The target is a RING-type E3 ubiquitin transferase from Phasianidae, the pheasant family, and the sequence used here may be just one domain of it. The binding site is made largely of loops, with some helical surface, and mixes hydrophobic side chains with charged ones.

Target sequence: GSEESLEERAREDYRCTICLDNISNMACVDPCFHRFCFGCIQRWATTRAVCPLCRQPIDRMLNNTGRSTDP

The binder is a 122-residue nanobody that starts as: DVQLVESGGGSVQAGGSLRLSCAASGRTSSIDTMAWFRQAPGKEREFVVAILLSYDYPSYADSVKGRFTISVDNAKDTVYLQMNSLKPEDTAVYYCAARSYDSGGYRPTTYWGLGTQVTVSS

In silico complex, binder last:
């Protein structure tokens, strides 16, 4: 079958733009929903208020795999 | 498309230094991030360092901090990895990677080089 192509796409969906490694602890930034390793985006965000990929302001970070309301 | 060519690998004794280069060609203006990964025999490929090109923002694996330094040429299509204080544990094939969005900016693609061998002997 064509499972290699689908696996390739899934791999790209879960690759961190900051480190290019597989995302092991995912964080998603709101409102652009780009995905990063939690540690990577947390460190980035200590000095920057924009998504490193699209440069939109970061309103909030959504931990793990799902969207959540503010705690 | 983007093509990546690594060079600079070789053999060195522990404590020595090597400098790796990765030249990107093709549609390089859309590259966001370039990185080095390494894979030793029998082990999984592991992250070494990446740099967000437009921000000059590097991220290093803990195992190489203080010993390895990534840098970029003025045209931002060649990255270098200066490897100092090399240890036998650094022995691996080193792969260059680059991540870019397509022309529409909707789907990222990661490109890989073929790798360059680094061997550090005691």
């Amino acid at each position: 079958g064509s499972e290699e192509s689908l696996e390739e796409r899934a791999r790209e969906d879960y690759r961190c733009t900051i480190c290019l490694d597989n995302i092991s602890n995912m964080a998603c930034v709101d409102p652009c929903f780009h995905r990063f390793c939690f540690g990577c985006i947390q460190r980035w965000a200590t000095t920057r208020a924009v998504c490193p990929l699209c440069r939109q302001p970061i309103d909030r970070m959504l931990n793990n795999t799902g969207r959540s309301t503010d705690p | 498309d983007v093509q990546l060519v690594e060079s600079g690998g070789g053999s060195v004794q522990a404590g020595g230094s090597l400098r790796l280069s990765c030249a990107a060609s093709g549609r390089t203006s859309s590259i966001d991030t370039m990185a080095w990964f390494r894979q030793a025999p029998g082990k999984e490929r592991e992250f070494v360092v990446a740099i967000l090109l437009s921000y000059d923002y590097p991220s290093y694996a803990d195992s190489v901090k203080g010993r390895f330094t990534i840098s970029v040429d003025n045209a931002k299509d060649t990255v270098y990895l200066q490897m100092n204080s090399l240890k036998p544990e650094d022995t691996a094939v080193y792969y260059c990677a680059a991540r870019s969005y397509d022309s529409g900016g909707y789907r990222p693609t990661t490109y890989w080089g073929l790798g360059t061998q680094v061997t550090v002997s005691s």

Residues are numbered sequentially along each chain, not by an antibody scheme, and every edit is made in the binder. All structures and outcomes below are a structural model's predictions, plausible but untested by experiment. Each round edits the incumbent, the best design so far, and is judged against it.

Round 1 makes Thr33Val, Tyr57Phe, Pro58Thr and Thr109Ser. In CDR1, Thr33 hydrogen-bonds to the backbone of target Thr17 and rests against target Leu20. In CDR2, Tyr57 lies against target Trp44 and Pro58 has no steady partner, while Thr109 in CDR3 grazes target Glu12. The variant is predicted to bind far more weakly, with no reliable placement on the target. Valine has threonine's shape without its hydroxyl, so the lost backbone bond is one possible cause.

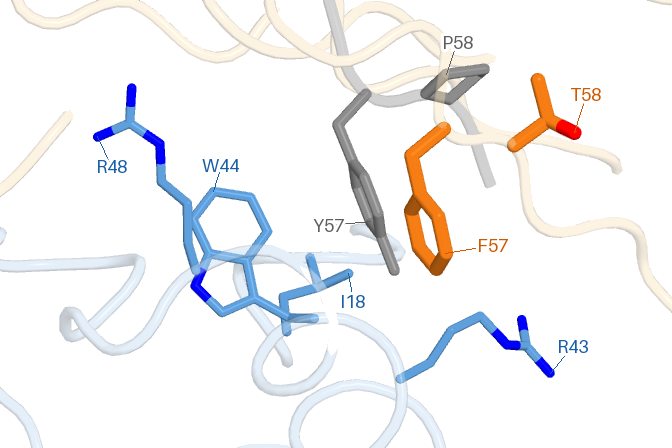
Tyr57Phe and Pro58Thr near target Arg43 and Trp44, with old side chains in gray, new ones in orange and target residues in blue. These views use one predicted model apiece and draw its polar contacts as dashes; the text goes by what most predictions agree on, which may be fewer bonds.

Round 2 combines Thr33Ile, Ala35Asp, Tyr57Leu and Arg99Met. Like Thr33, Ala35 touches target Leu20. Arg99 in CDR3 forms a salt bridge with target Glu12, bonds to its backbone and leans on target Arg15 and Leu20. These edits are computed to be strongly unfavorable, and the new contacts are uncertain. Methionine cannot keep the salt bridge, and aspartate would put a charge beside a hydrophobic leucine; either could be costly.

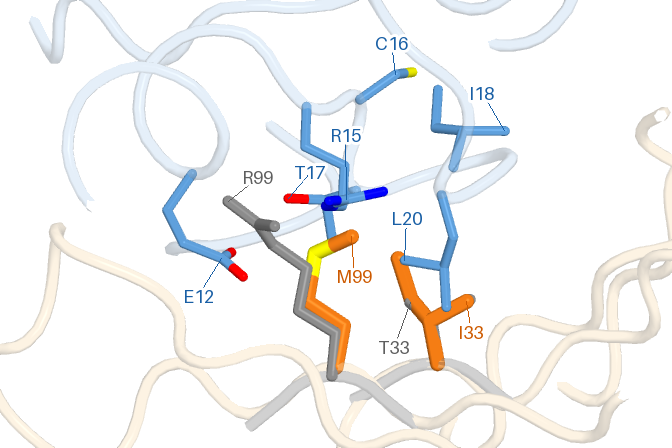
Arg99Met and Thr33Ile, overlaid on the earlier pose, near target Glu12, Thr17 and Leu20.

Round 3 pairs Leu52Val with Pro58Thr in CDR2, where Leu52 sits against target Ile18 and Trp44. By the model, this design is much less likely to bind, and it finds no dependable orientation. The shorter valine may give up hydrophobic contact that this version of the interface needs.

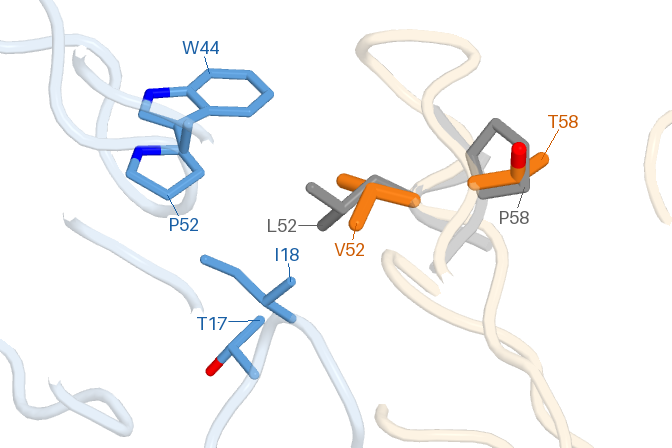
Leu52Val and Pro58Thr, overlaid on the earlier pose, near target Ile18 and Trp44.

Round 4 tries Tyr55Asp with Pro58Thr. The binder's Tyr55 touches target Trp44, Arg48, Pro52 and Arg55, and hydrogen-bonds to that proline's backbone. Much weaker binding is predicted, with no clear arrangement of the complex. Removing the broad aromatic ring may cost more than aspartate returns in this setting, although the two edits are not separated.

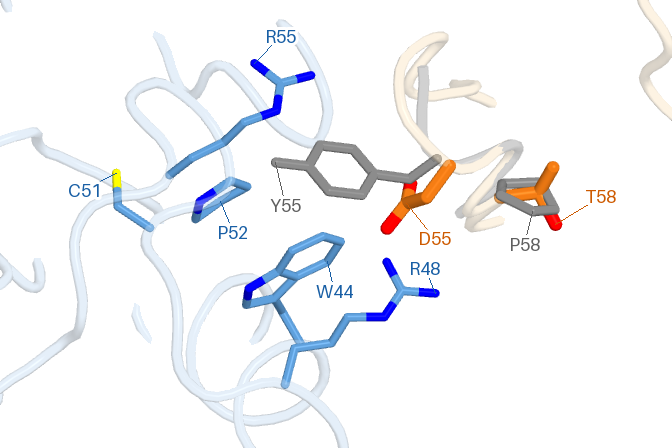
Tyr55Asp and Pro58Thr, overlaid on the earlier pose, near target Trp44, Arg48 and Arg55.

Round 5 brings Ala35Ile, Tyr57Asp, Arg99Trp and Pro108Lys. The first three replace contacts with target Leu20, Trp44 and Glu12, respectively, while Pro108 only brushes that glutamate. The set is computed to be highly unfavorable, so the starting design remains the incumbent. No trustworthy complex emerges, but crowding around target Leu20 and loss of the salt bridge are plausible causes.

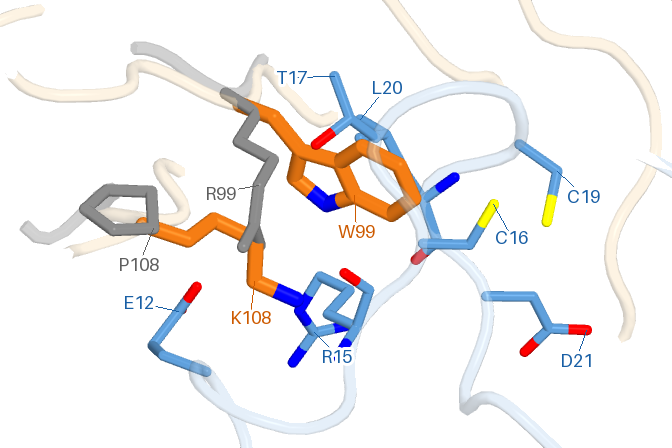
Arg99Trp and Pro108Lys, overlaid on the earlier pose, near target Glu12, Arg15 and Leu20.

Round 6 makes Asp32Lys, Ser54Glu, Tyr55Asp and Ser100Ala. Asp32 skims target Thr17 and Leu53, Ser54 hydrogen-bonds to target Arg55, Tyr55 covers the patch around target Trp44, and Ser100 has no lasting contact. This variant is predicted to bind more tightly, and all four edits pass into a new incumbent.

Glu54 and Asp55 both form salt bridges with target Arg55, and Asp55 still touches target Trp44. Lys32 lies against target Leu53, while Ala100 stays unengaged. Elsewhere, Leu52 gains contact with target Pro52 and Arg99 with target Thr17, while the framework's Phe47 loses target Asp21. Placing acids beside an arginine probably helps, though no single edit can be credited. Since Tyr55Asp also appears in round 4, its value seems to depend on the accompanying edits.

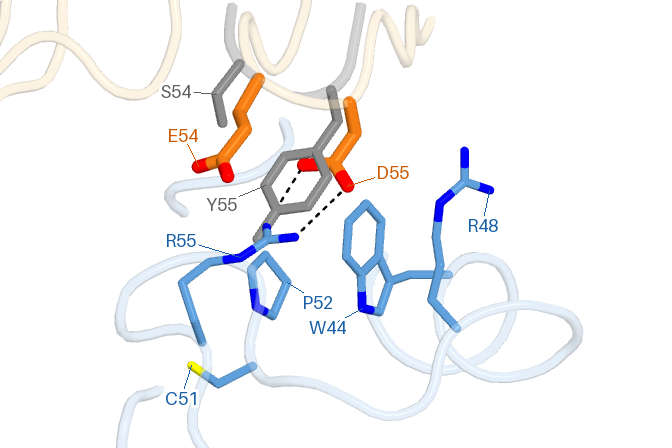
Tyr55Asp and Ser54Glu near target Trp44, Arg48 and Arg55.

Round 7 introduces Leu52Val, Ser59Asn, Arg99Asn and Thr109Ala. Leu52 touches target Ile18, Trp44 and Pro52, Ser59 hydrogen-bonds to target Arg43, and Thr109 grazes target Glu12. Arg99 now bonds to target Glu12, Arg15 and Thr17. The model finds binding far less likely and cannot place the nanobody with confidence. Asparagine, short and neutral, probably cannot sustain the network around Arg99.

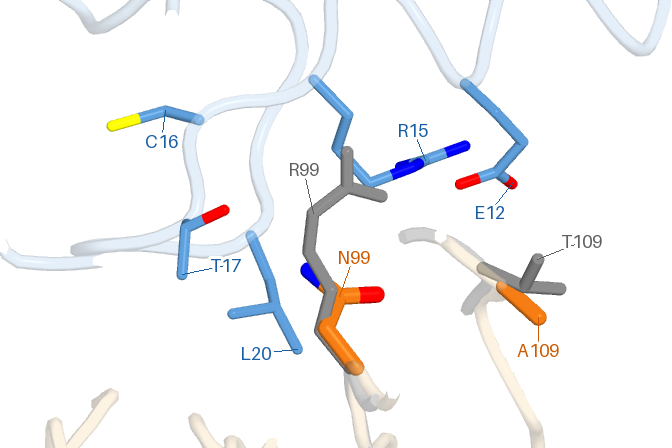
Arg99Asn and Thr109Ala, overlaid on the earlier pose, near target Glu12, Arg15 and Thr17.

Round 8 joins Pro58Ser to Tyr101Arg. Pro58 lightly touches target Arg43, and Tyr101 in CDR3 rests on target Leu53. The pair is computed to be very unfavorable, leaving the interface unresolved. An aromatic ring likely suits that leucine better than a charged group does, especially on a target already rich in arginine.

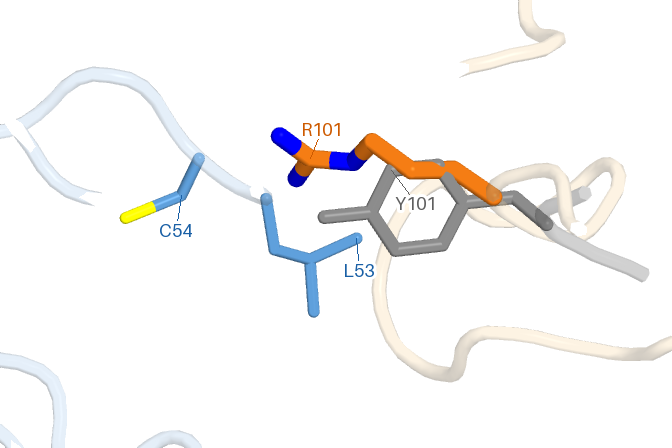
Tyr101Arg near target Leu53 and Cys54.

Round 9 tests Glu54Asn, Ser59Trp, Pro108Asn and Thr110Arg. Glu54 pairs with target Arg55, Ser59 bonds to target Arg43, Pro108 now touches target Leu53, and Thr110 hydrogen-bonds to target Glu12 and Arg15. The design is predicted to bind much more weakly and has no settled position. It removes a charge pair and replaces small hydrogen-bonding side chains with bulky ones, any of which might disrupt the fit.

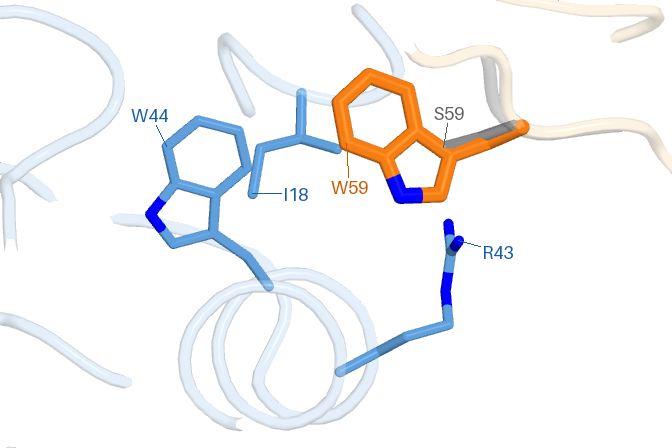
Ser59Trp, overlaid on the earlier pose, near target Ile18, Arg43 and Trp44.

Round 10 applies Lys32Gln, Thr33Val, Asp55Tyr and Pro58Thr. The outgoing residues meet target Leu53, Thr17, Arg55 and, faintly, Arg43, in that order. Binding becomes far less likely by the model, and no new contacts can be trusted. The restored tyrosine cannot form Asp55's salt bridge, and valine again removes the hydroxyl at position 33, so both losses may contribute.

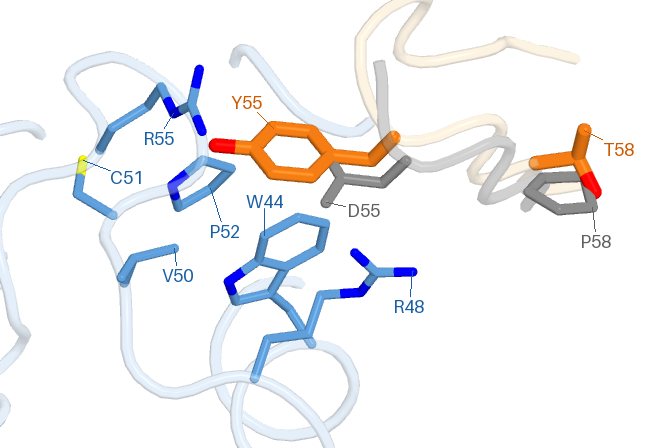
Asp55Tyr and Pro58Thr near target Trp44, Arg48 and Arg55.

Round 11 consists of Leu52Phe, Glu54Phe, Asp55Glu and Tyr101Ser. Leu52 occupies the hydrophobic patch by target Trp44, both acids pair with target Arg55, and Tyr101 covers target Leu53. The computed effect is strongly unfavorable, without a well-defined complex. Phenylalanine may crowd position 52 and cannot supply a charge at 54, while serine offers the target leucine little surface. The conservative Asp55Glu cannot be judged in such company.

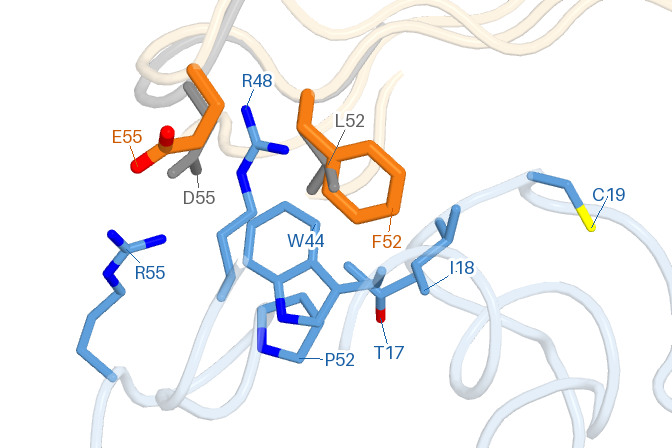
Leu52Phe and Asp55Glu, overlaid on the earlier pose, near target Ile18, Trp44 and Arg55.

Round 12 makes Ala50Phe, Leu52His, Arg99Tyr and Tyr101Met. Ala50 sits against target Cys19, and the others touch target Trp44, Glu12 and Leu53, respectively. The prediction is for far weaker binding, with the nanobody's placement in doubt. A phenyl ring may not fit where a methyl group sits, and tyrosine lacks the charge that pairs Arg99 with the target glutamate.

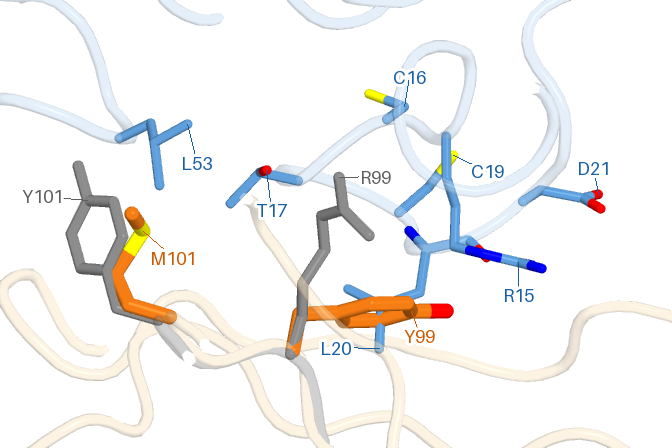
Arg99Tyr and Tyr101Met, overlaid on the earlier pose, near target Arg15, Leu20 and Leu53.

Round 13 edits only CDR1, with Lys32Leu and Thr33Ile. Lys32 contacts target Leu53, and Thr33 bonds to the backbone of target Thr17 beside target Leu20. By the model, the result is much less likely to bind, and its contacts are undetermined. Extra hydrocarbon apparently does not replace a well-placed hydroxyl, although losing the lysine could also matter.

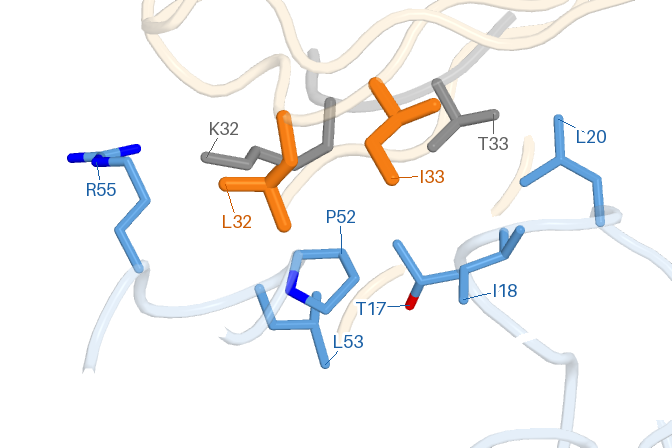
Thr33Ile and Lys32Leu near target Thr17, Leu20 and Leu53.

Round 14 applies Leu52Val and Pro58Thr to the incumbent from round 6. Here Leu52 touches target Ile18, Trp44 and Pro52, and Pro58 just reaches target Arg43. The pair is computed to be favorable, and both edits are carried into a new incumbent.

Val52 keeps only the contact with target Trp44, while Thr58 hydrogen-bonds through its backbone to target Arg43. Replacing the rigid proline may let the backbone adjust to make that bond. The same pair is strongly unfavorable in the round 3 prediction, so the background matters. Perhaps the salt bridges acquired since then hold CDR2 well enough for it to tolerate a smaller residue at 52.

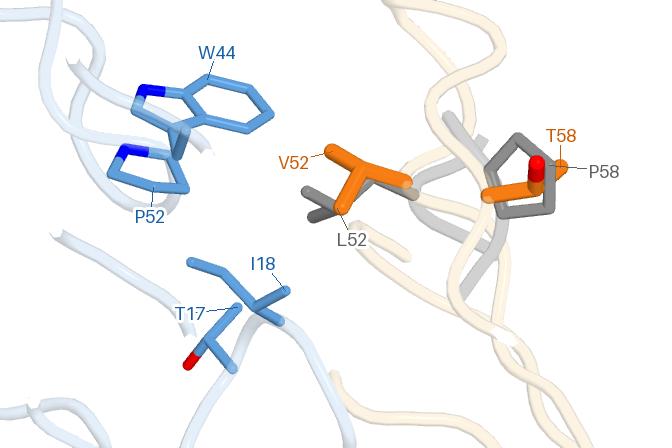
Leu52Val and Pro58Thr near target Ile18, Trp44 and Pro52.

Round 15 tries Lys32Ile, Val52Leu, Gly104Ser and Pro108Ala. In this incumbent, Lys32 only skims target Thr17 and Leu53, Val52 touches target Trp44, Gly104 has no regular partner, and Pro108 rests on target Leu53. The variant is predicted to bind far more weakly.

Ile32 reaches target Trp44, Leu52 regains target Ile18, and Ala108 adds a backbone-to-backbone hydrogen bond with target Leu53, while Ser104 stays free. However, Glu54 loses its salt bridge to target Arg55, and Arg99 its bond to the backbone of target Arg15. These losses at unedited positions may outweigh the local gains.

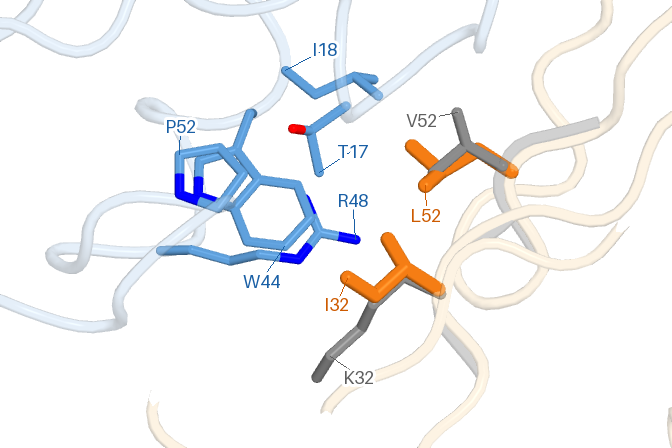
Val52Leu and Lys32Ile, with the old binder overlaid on the new pose, near target Ile18 and Trp44.

Round 16 combines Thr33Leu, Val52Thr, Tyr57Val and Ser59Thr. Thr33 bonds to target Thr17, Val52 touches target Trp44, and Ser59 bonds to target Arg43. Tyr57 by now lies against target Ile18, Arg43, Trp44 and Arg48, hydrogen-bonding to Arg43 and the Trp44 backbone. The edits are computed to be highly unfavorable and yield no convincing complex. Valine probably cannot span the surface that tyrosine covers, and position 33 again loses its hydroxyl.

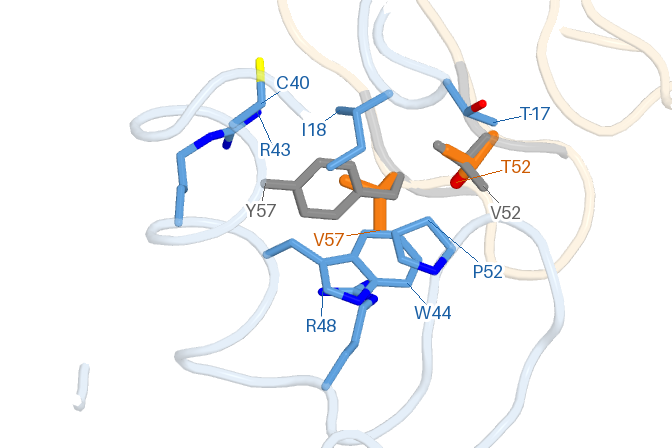
Tyr57Val and Val52Thr, overlaid on the earlier pose, near target Ile18, Arg43, Trp44 and Arg48.

The best design overall is the incumbent from round 14, carrying Asp32Lys, Leu52Val, Ser54Glu, Tyr55Asp, Pro58Thr and Ser100Ala. It is predicted to bind far more tightly than the starting design, with moderate confidence in the modelled interface.

Its sequence is: DVQLVESGGGSVQAGGSLRLSCAASGRTSSIKTMAWFRQAPGKEREFVVAIVLEDDYTSYADSVKGRFTISVDNAKDTVYLQMNSLKPEDTAVYYCAARAYDSGGYRPTTYWGLGTQVTVSS

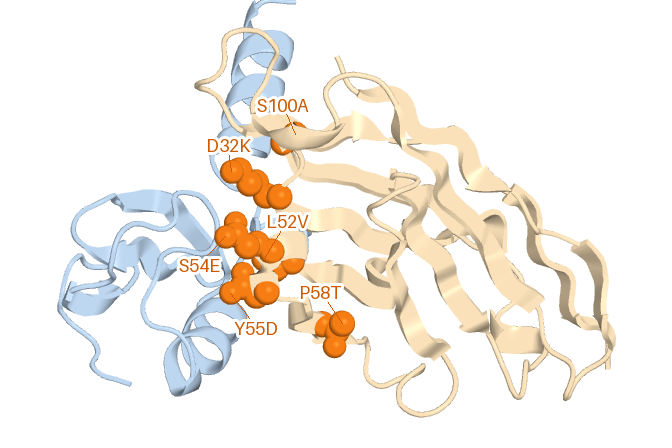
The whole final complex, with the target in pale blue, the binder in pale orange and side chains that differ from the start as orange spheres.

Against this target, the predictions favor an acidic CDR2, with Glu54 and Asp55 facing target Arg55 and Asp55 also pairing with target Arg48. Beside them, a compact hydrophobic Val52 and an aromatic Tyr57 cover target Trp44, while Ser59 and the Thr58 backbone bond to target Arg43. Val52 and Thr58 are favored together only once the round 6 edits are present.

Elsewhere, the favored design keeps Thr33's hydroxyl at the backbone of target Thr17, a long, positive Arg99 and a small, polar Thr110 at target Glu12, and Tyr101 and Pro108 on target Leu53. Small alanines at 35 and 50, with framework Phe37 and Phe47, accommodate target Cys19 and Leu20. The predictions argue against purely hydrophobic residues at 33, bulk at 35, 50 or 59, and loss of Arg99, the CDR2 acids or the tyrosines at 57 and 101. Because every round changes several residues at once, each of these preferences remains an inference from combined edits.